Fitting a nanobody to an XRE family regulator

How do you grip a protein surface where greasy side chains sit right beside charged ones? Covering hydrocarbon is usually favorable, but covering a polar group strips away water that something must replace. That is the problem posed by our target, a putative XRE family transcriptional regulator from Actinomycetes, possibly just one domain of it.

Target sequence: MAPPGIGRLIRLARQRRGLSQYQVADALASCSGNHCVDRNRVARWERGGRVPDPYWRHWLGLVLELPRGRLDQAARISYAQRDYYGRIRR

Starting nanobody (VHH): EVQLLESGGGLVQAGDSLRLSCAASGRTISDYKMGWFRQAPGKEREFVAAIIVKVGLTYYADSVKGRFTISRDNAKNTVYLQMNSLKPEDTAIYYCAAVNLRDGSESSEASSYDYWGQGTQVTVSS

Modelled complex:
Amino acid sequence: MAPPGIGRLIRLARQRRGLSQYQVADALASCSGNHCVDRNRVARWERGGRVPDPYWRHWLGLVLELPRGRLDQAARISYAQRDYYGRIRR
Amino acid sequence: EVQLLESGGGLVQAGDSLRLSCAASGRTISDYKMGWFRQAPGKEREFVAAIIVKVGLTYYADSVKGRFTISRDNAKNTVYLQMNSLKPEDTAIYYCAAVNLRDGSESSEASSYDYWGQGTQVTVSS
């Protein structure tokens, strides 16, 4: 079984806490003071459409109680999956 | 620099309730992740509960879920730990801790918190 990427990790952590994607986005914005995050961005992270950068991984770790090392490892997995698809495509 | 003062500890019987207070001064608690830790004799300091004050998100150790509630009162610059259904195993010195959100992490490790109170003793007799 392939290890899960960061999107699945985020979704599971959010669901374990009973939070909606909207609630996570609001908490991220409020805690960071950076309102460039909304529910759609959280949803895109969860679907694997984007990998949250180191800045957002800090705030995601805080809000979702996820170890930074787990987030960083899962991000590396997600980037590796994207590179595999890139090699398959011309 | 935030300063923390715990109160509300004491001697109670199993099944009783007790509420601890952590009054903060020097800084508003809204910029902090606040936590409660406890240390029983011969044991390492153990995470109990935490709150991201600004948004009210709370976290609990499995051993206290359903029995303990962390809360905040921003007007009093104070965090509380409501402890219900107390057991002898809850006997410990309880410490309030804080870390600024900019410096904080998800970690429940005591080392991830920068500011500490002096502690308040809770003793639960059978």
């Amino acid at each position: 079984m392939a290890p899960p990427g960061i999107g699945r990790l985020i979704r599971l952590a959010r669901q374990r806490r009973g939070l909606s994607q909207y609630q996570v986005a609001d908490a991220l914005a409020s805690c960071s003071g950076n309102h460039c995050v909304d529910r759609n961005r959280v949803a895109r992270w969860e679907r694997g459409g984007r990998v949250p950068d180191p800045y957002w991984r800090h705030w995601l770790g805080l809000v979702l109680e996820l170890p930074r090392g787990r987030l960083d490892q899962a991000a590396r997995i997600s980037y590796a999956q994207r590179d595999y698809y890139g090699r398959i495509r011309r | 620099e935030v300063q923390l003062l715990e109160s509300g500890g004491g001697l109670v019987q199993a099944g009783d309730s007790l509420r601890l207070s952590c009054a903060a001064s020097g800084r508003t608690i809204s910029d902090y992740k606040m936590g409660w830790f406890r240390q029983a004799p011969g044991k390492e300091r153990e995470f109990v509960a935490a709150i991201i004050v600004k948004v009210g998100l709370t976290y609990y150790a499995d051993s206290v879920k359903g029995r303990f509630t962390i809360s905040r009162d921003n007007a009093k610059n104070t965090v509380y730990l409501q402890m219900n259904s107390l057991k002898p195993e809850d006997t410990a010195i309880y410490y309030c801790a804080a870390v600024n959100l900019r410096d904080g992490s998800e970690s429940s490790e005591a080392s991830s918190y920068d500011y500490w109170g002096q502690g308040t003793q809770v003793t639960v007799s059978s």

Structures and outcomes here all come from computer predictions, not from experiments. Numbering runs sequentially along each chain, without an antibody scheme.

At the start, the nanobody's CDR2 loop sets Ile52 against the target's Leu62, and Val55 against its Ala27 and Cys31, all in helices. CDR3 reaches the target's Cys31, Trp59 and Leu62 with Leu101, and the target loop from Glu65 to Pro67 with Glu106. Every swap is made in the nanobody, and each variant is compared with the template, the best design so far.

Problem: Where is p.Gly104Glu predicted to land relative to the template?

Solution: Below it. Gly104 in CDR3 only grazes the target's His58 and Leu62, and with glutamate the complex cannot be modelled reliably. The loop may need glycine's flexibility or small size.

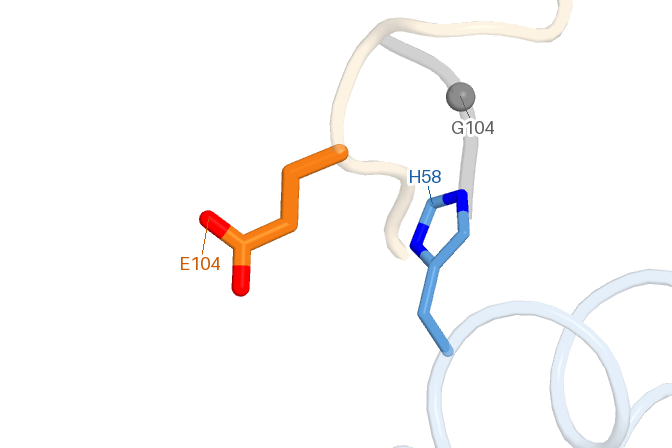
p.Gly104Glu overlaid on the template's pose near target His58, with the old side chain gray, the new one orange and target residues blue. Throughout, dashed lines are the polar contacts of just the one model drawn; a bond that most other predictions lack is treated as absent in the text.

Problem: Does p.Ser105Leu gain or lose predicted affinity?

Solution: It gains, and becomes the template. This CDR3 position merely trades a light touch on the target's Leu62 for one on Glu65, so the benefit may be indirect. Nanobody Lys33 now meets target Leu62, while the backbones of nanobody Arg102 and Ser107 hydrogen-bond to target His58 and Glu65, respectively. Meanwhile, nanobody Leu57 leaves target Leu19, and nanobody Glu106 leaves target Glu65 and Leu66.

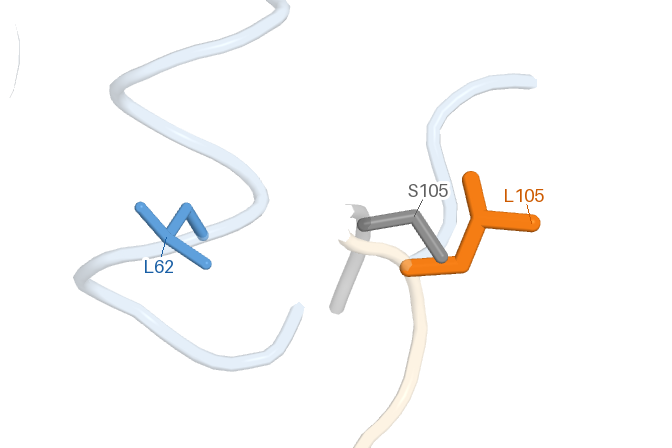
p.Ser105Leu beside target Leu62.

Problem: p.Ser107Lys: keep or toss, going by predicted binding?

Solution: Toss; it worsens. Ser107 in CDR3 hydrogen-bonds to the target's Glu65, both through its backbone and apparently through its hydroxyl. Lysine offers a complementary charge, yet yields no trustworthy model, suggesting that local geometry matters more.

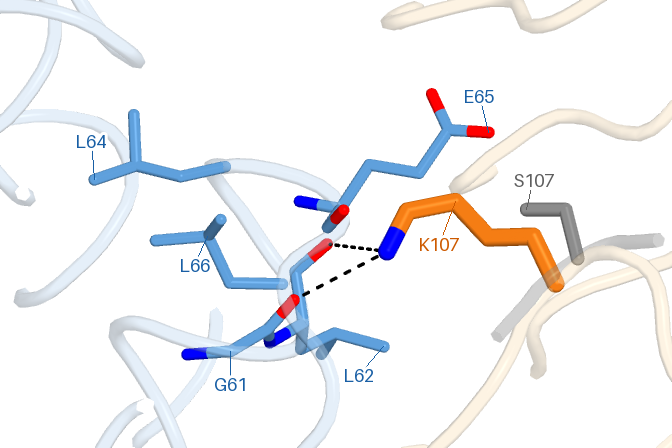
p.Ser107Lys with target Leu62, Glu65 and their neighbors.

Problem: Where does the prediction put p.Ser107Ile?

Solution: Far below the template. Isoleucine has no hydroxyl to offer the target's Glu65 and adds bulk beside the backbone. Either could explain why the binding arrangement becomes uncertain.

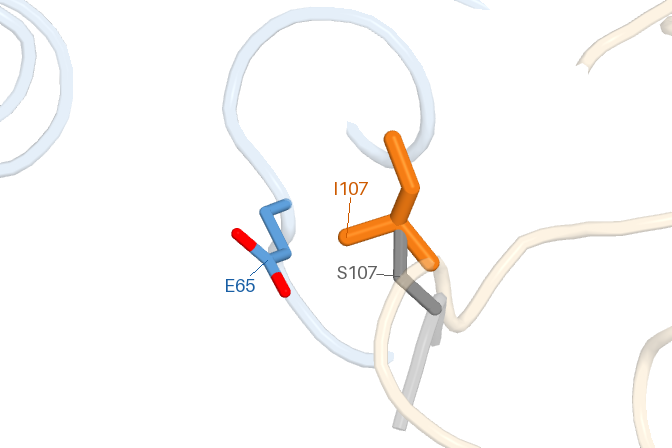
p.Ser107Ile beside target Glu65.

Problem: Is p.Leu101Ile expected to gain or lose affinity?

Solution: It gains, and is carried forward. Both isomers nestle against the target's Cys31, Trp59 and Leu62 and make a backbone hydrogen bond to its His58. The contacts don't explain the gain, though isoleucine's earlier branch may fit better.

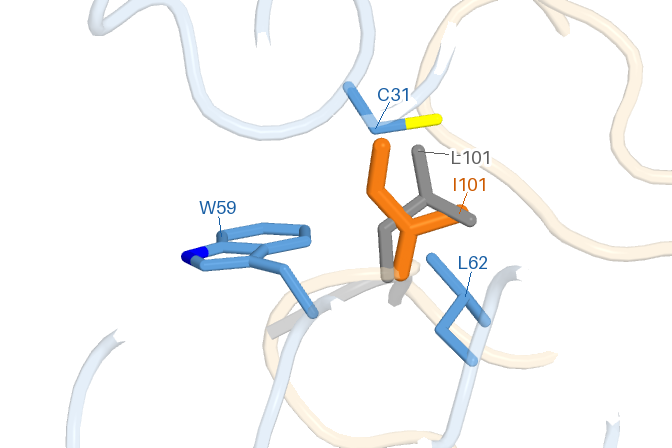
p.Leu101Ile against target Cys31, Trp59 and Leu62.

Problem: Do the predictions say keep or toss for p.Ser107Asp?

Solution: Toss; modelled binding is much worse. The hydrogen bonds to the target's Glu65 vanish, and Asp107 finds no lasting partner. Like charges may repel, but with lysine and isoleucine also failing, the broader inference is that this spot needs serine's small, neutral hydroxyl.

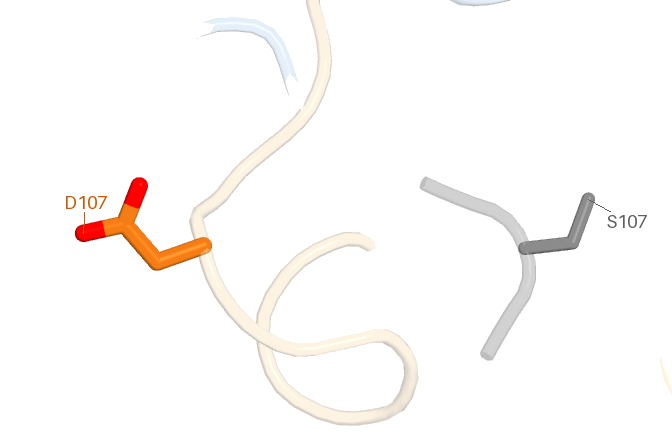
p.Ser107Asp with the template overlaid on the new pose and no target residue near enough to draw.

Problem: Where does p.Arg102Lys rank in predicted binding?

Solution: On par, so arginine stays. Both long, positive side chains lie against the target's Trp59 from CDR3, as suits an aromatic ring. Lysine also shows a backbone hydrogen bond to target His58, without evident benefit.

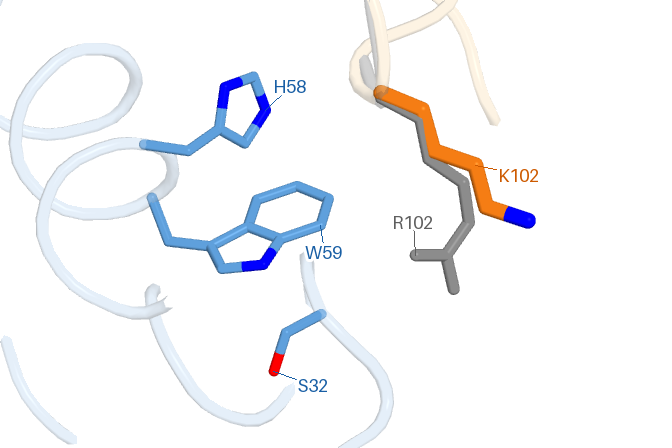
p.Arg102Lys near target Ser32, His58 and Trp59.

Problem: Does modelled affinity rise or fall with p.Leu105Phe?

Solution: Neither, and leucine remains. In the current template, Leu105 rests against the target's Arg68. Phenylalanine also reaches the target's His58, Gly61, Leu66 and Pro67, a reminder that a wider footprint need not improve a design.

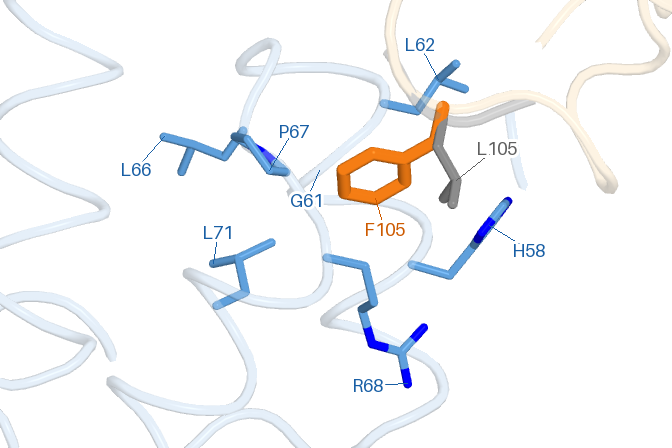
p.Leu105Phe among target His58, Gly61, Leu66, Pro67 and Arg68.

Problem: Is p.Tyr59His one to keep or toss?

Solution: Keep; predicted binding improves. Tyr59 in CDR2 touches the target's Arg17 and Glu65 and hydrogen-bonds to the backbone of its Leu62 and Val63. Histidine retains only Glu65, while nanobody Leu57 picks up target Val63. The smaller ring may let CDR2 settle differently, but the contacts leave the gain largely unexplained.

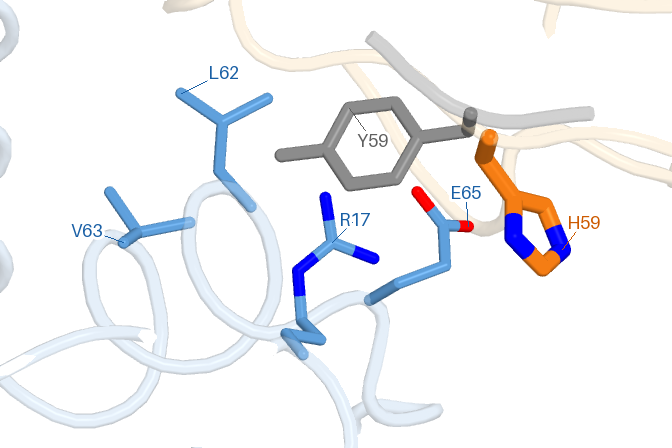
p.Tyr59His with target Arg17, Leu62, Val63 and Glu65.

Problem: Where is p.Ile52Lys computed to land?

Solution: Far below the template. Ile52 meets the target's Leu62, hydrocarbon against hydrocarbon, and lysine leaves no dependable model of the complex. Burying a charge there is probably too costly.

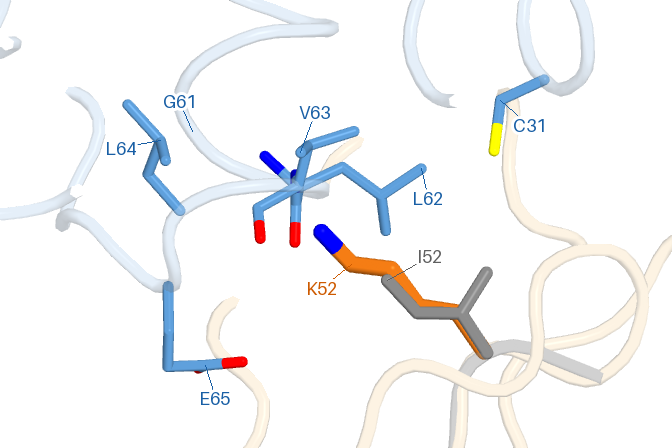
p.Ile52Lys overlaid on the template's pose near target Cys31, Leu62, Val63 and Glu65.

Problem: Should we expect p.Ile101Gln to gain or lose affinity?

Solution: The prediction is a heavy loss, with no convincing placement of the nanobody. Isoleucine covers the target's Cys31, Trp59 and Leu62, a greasy patch that likely offers glutamine's amide little in exchange for its water.

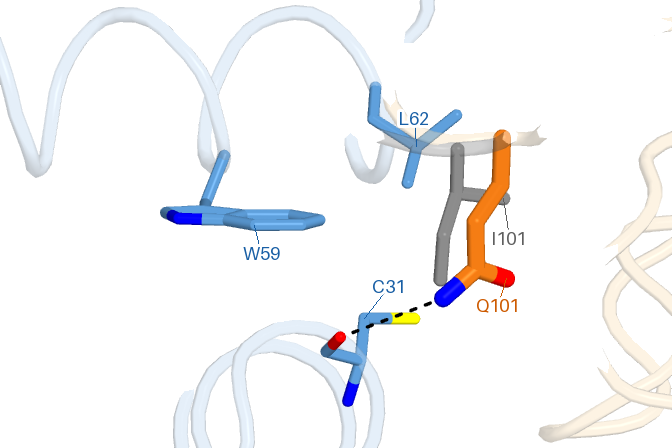
p.Ile101Gln with target Cys31, Trp59 and Leu62.

Problem: Keep or toss p.Ile101Leu, a return to the starting residue?

Solution: Toss; computed binding worsens. Position 101 retains its partners and nanobody Arg102 gains a backbone hydrogen bond to target His58, while nanobody Leu57 loses target Val63. Isoleucine has now beaten leucine in two backgrounds, which points to shape as well as greasiness.

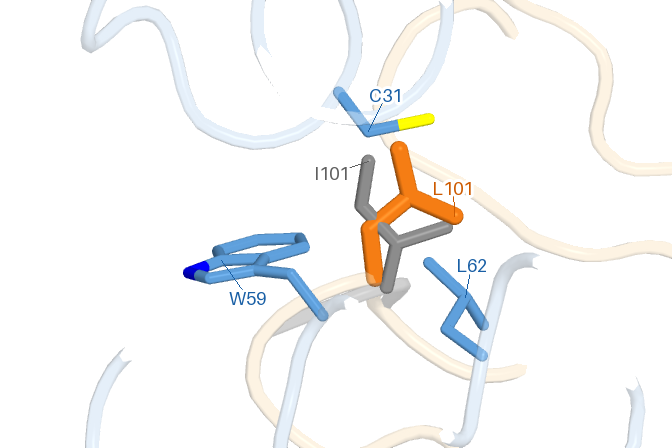
p.Ile101Leu against target Cys31, Trp59 and Leu62.

Problem: Where does p.Thr58Gln stand against the template?

Solution: Level in the prediction, so threonine stays. This CDR2 position hydrogen-bonds to the target's Arg17 through its backbone, which either residue can supply.

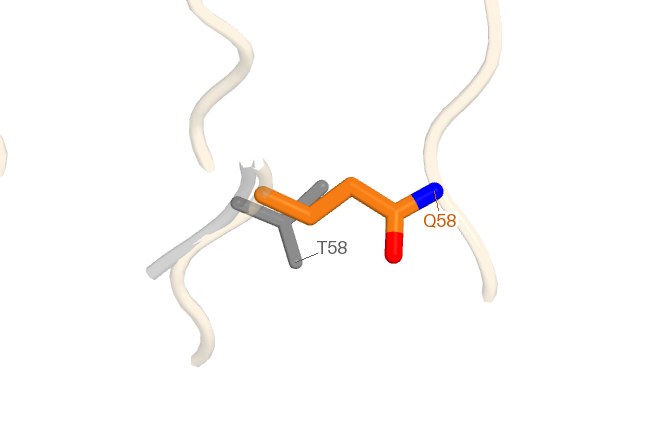
p.Thr58Gln, with no target residue close enough to draw.

Problem: Does p.Leu57Asn add to or subtract from predicted affinity?

Solution: It subtracts a great deal. Leu57 in CDR2 leans on the target's Leu19 and Val63, and with asparagine the docking becomes unreliable. A similarly sized but polar side chain seems a poor match for those nonpolar neighbors.

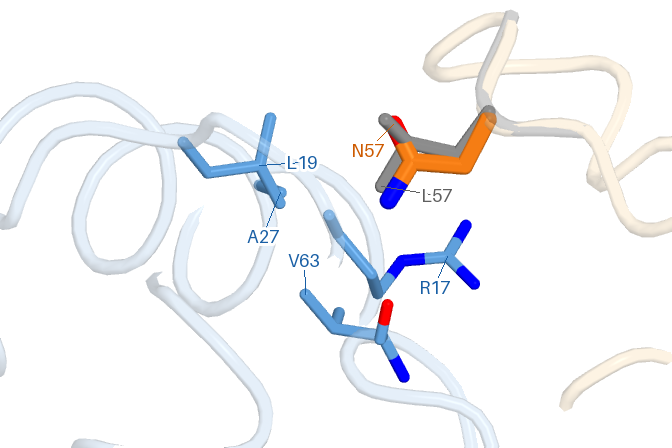
p.Leu57Asn overlaid on the template's pose near target Arg17, Leu19, Ala27 and Val63.

Problem: p.Ile52Asp: keep or toss?

Solution: Toss; predicted binding is far worse, and no credible complex emerges. Both charges have now failed here, suggesting that the target's Leu62 wants a nonpolar partner.

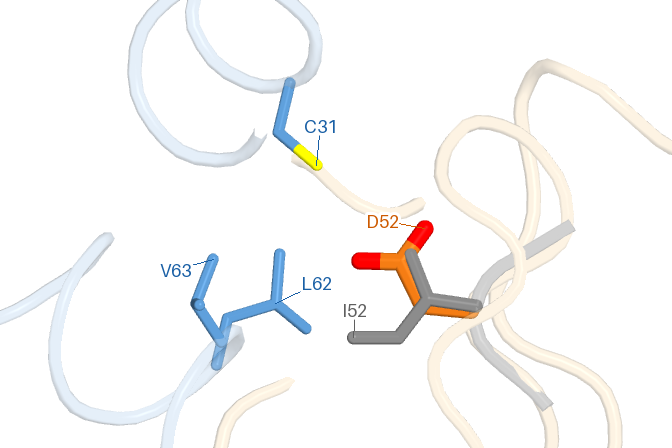
p.Ile52Asp overlaid on the template's pose near target Cys31, Leu62 and Val63.

Problem: Where does modelling place p.Ile101Thr?

Solution: Below the template. Threonine holds on to the target's Leu62 and the backbone bond to His58, but lets go of Cys31 and Trp59. Nanobody Leu57 also loses target Val63. Threonine branches like isoleucine, yet is probably too short and polar to cover the patch.

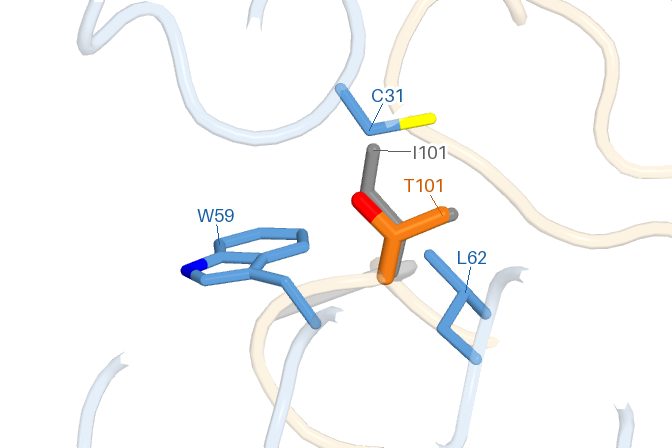
p.Ile101Thr with target Cys31, Trp59 and Leu62.

Problem: Is affinity predicted to rise or fall with p.Glu106Pro?

Solution: Neither, so the template stands. Glutamate and proline both touch the target's Pro67, suggesting that the charge contributes little. Nanobody Leu57 loses target Val63 here too, at no apparent cost.

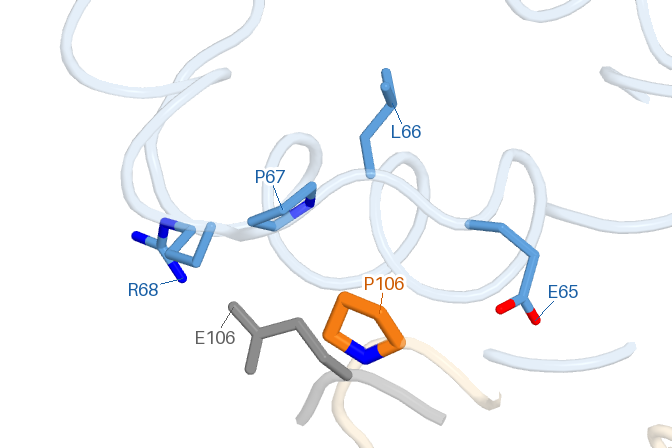
p.Glu106Pro beside target Glu65, Leu66, Pro67 and Arg68.

Problem: Keep or toss p.Glu106Leu + p.Ala110Gln?

Solution: Keep; modelled binding improves. Where glutamate touches only the target's Pro67, Leu106 spreads across its Glu65, Leu66 and Pro67. Position 110 in CDR3 has no persistent target partner before or after, and nanobody Leu57 loses target Val63. Leucine's nonpolar coverage is a plausible cause, but neither swap is tested alone, so neither can claim the credit.

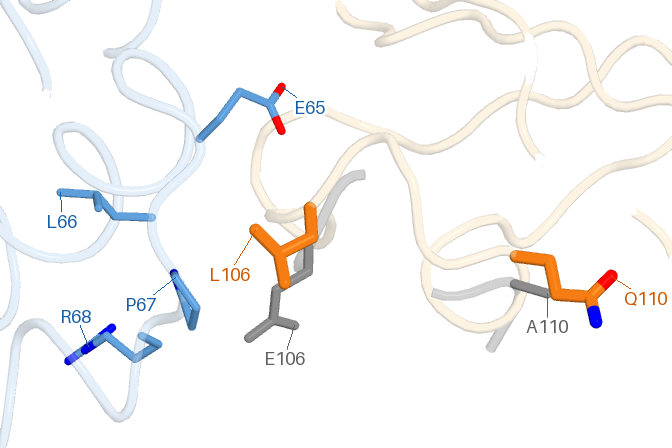
p.Glu106Leu + p.Ala110Gln, with target Glu65, Leu66, Pro67 and Arg68.

That variant is the best overall, carrying p.Tyr59His + p.Leu101Ile + p.Ser105Leu + p.Glu106Leu + p.Ala110Gln. It is predicted to bind far better than the starting nanobody, with a confidently modelled interface.

Final nanobody: EVQLLESGGGLVQAGDSLRLSCAASGRTISDYKMGWFRQAPGKEREFVAAIIVKVGLTHYADSVKGRFTISRDNAKNTVYLQMNSLKPEDTAIYYCAAVNIRDGLLSSEQSSYDYWGQGTQVTVSS

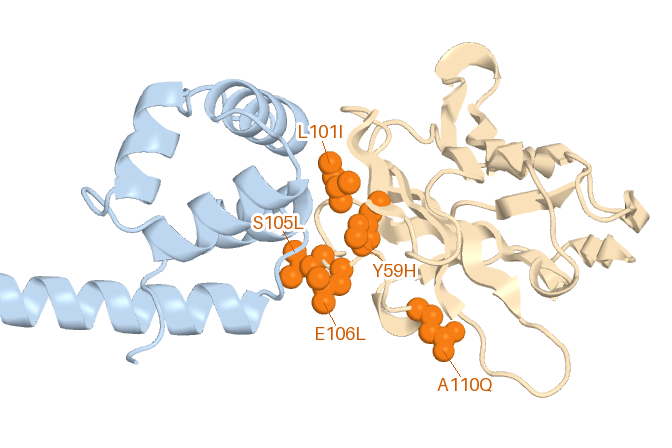
The final complex, with the target pale blue, the nanobody pale orange and side chains that differ from the start as orange spheres.

So what does this target want? The predictions favor a nonpolar center: nanobody Ile101 over the target's Cys31, Trp59 and Leu62, with nanobody Ile52 also on Leu62. Nanobody Lys33 and Val55 contribute contacts but are never varied. Leucine is favored over asparagine at nanobody position 57, even though its contacts come and go.

Around that center, they favor nanobody Ser107 hydrogen-bonding to target Glu65, histidine over tyrosine at 59, and leucine or phenylalanine at 105. Nanobody Leu106 covers the target's loop, though its support comes only alongside Gln110. Arginine or lysine serves at nanobody position 102, and threonine or glutamine at 58, where the backbone makes the bond.

In the nanobody, the predictions argue against charge at 52, polar side chains at 57 and 101, glutamate in place of Gly104, and lysine, isoleucine or aspartate in place of Ser107.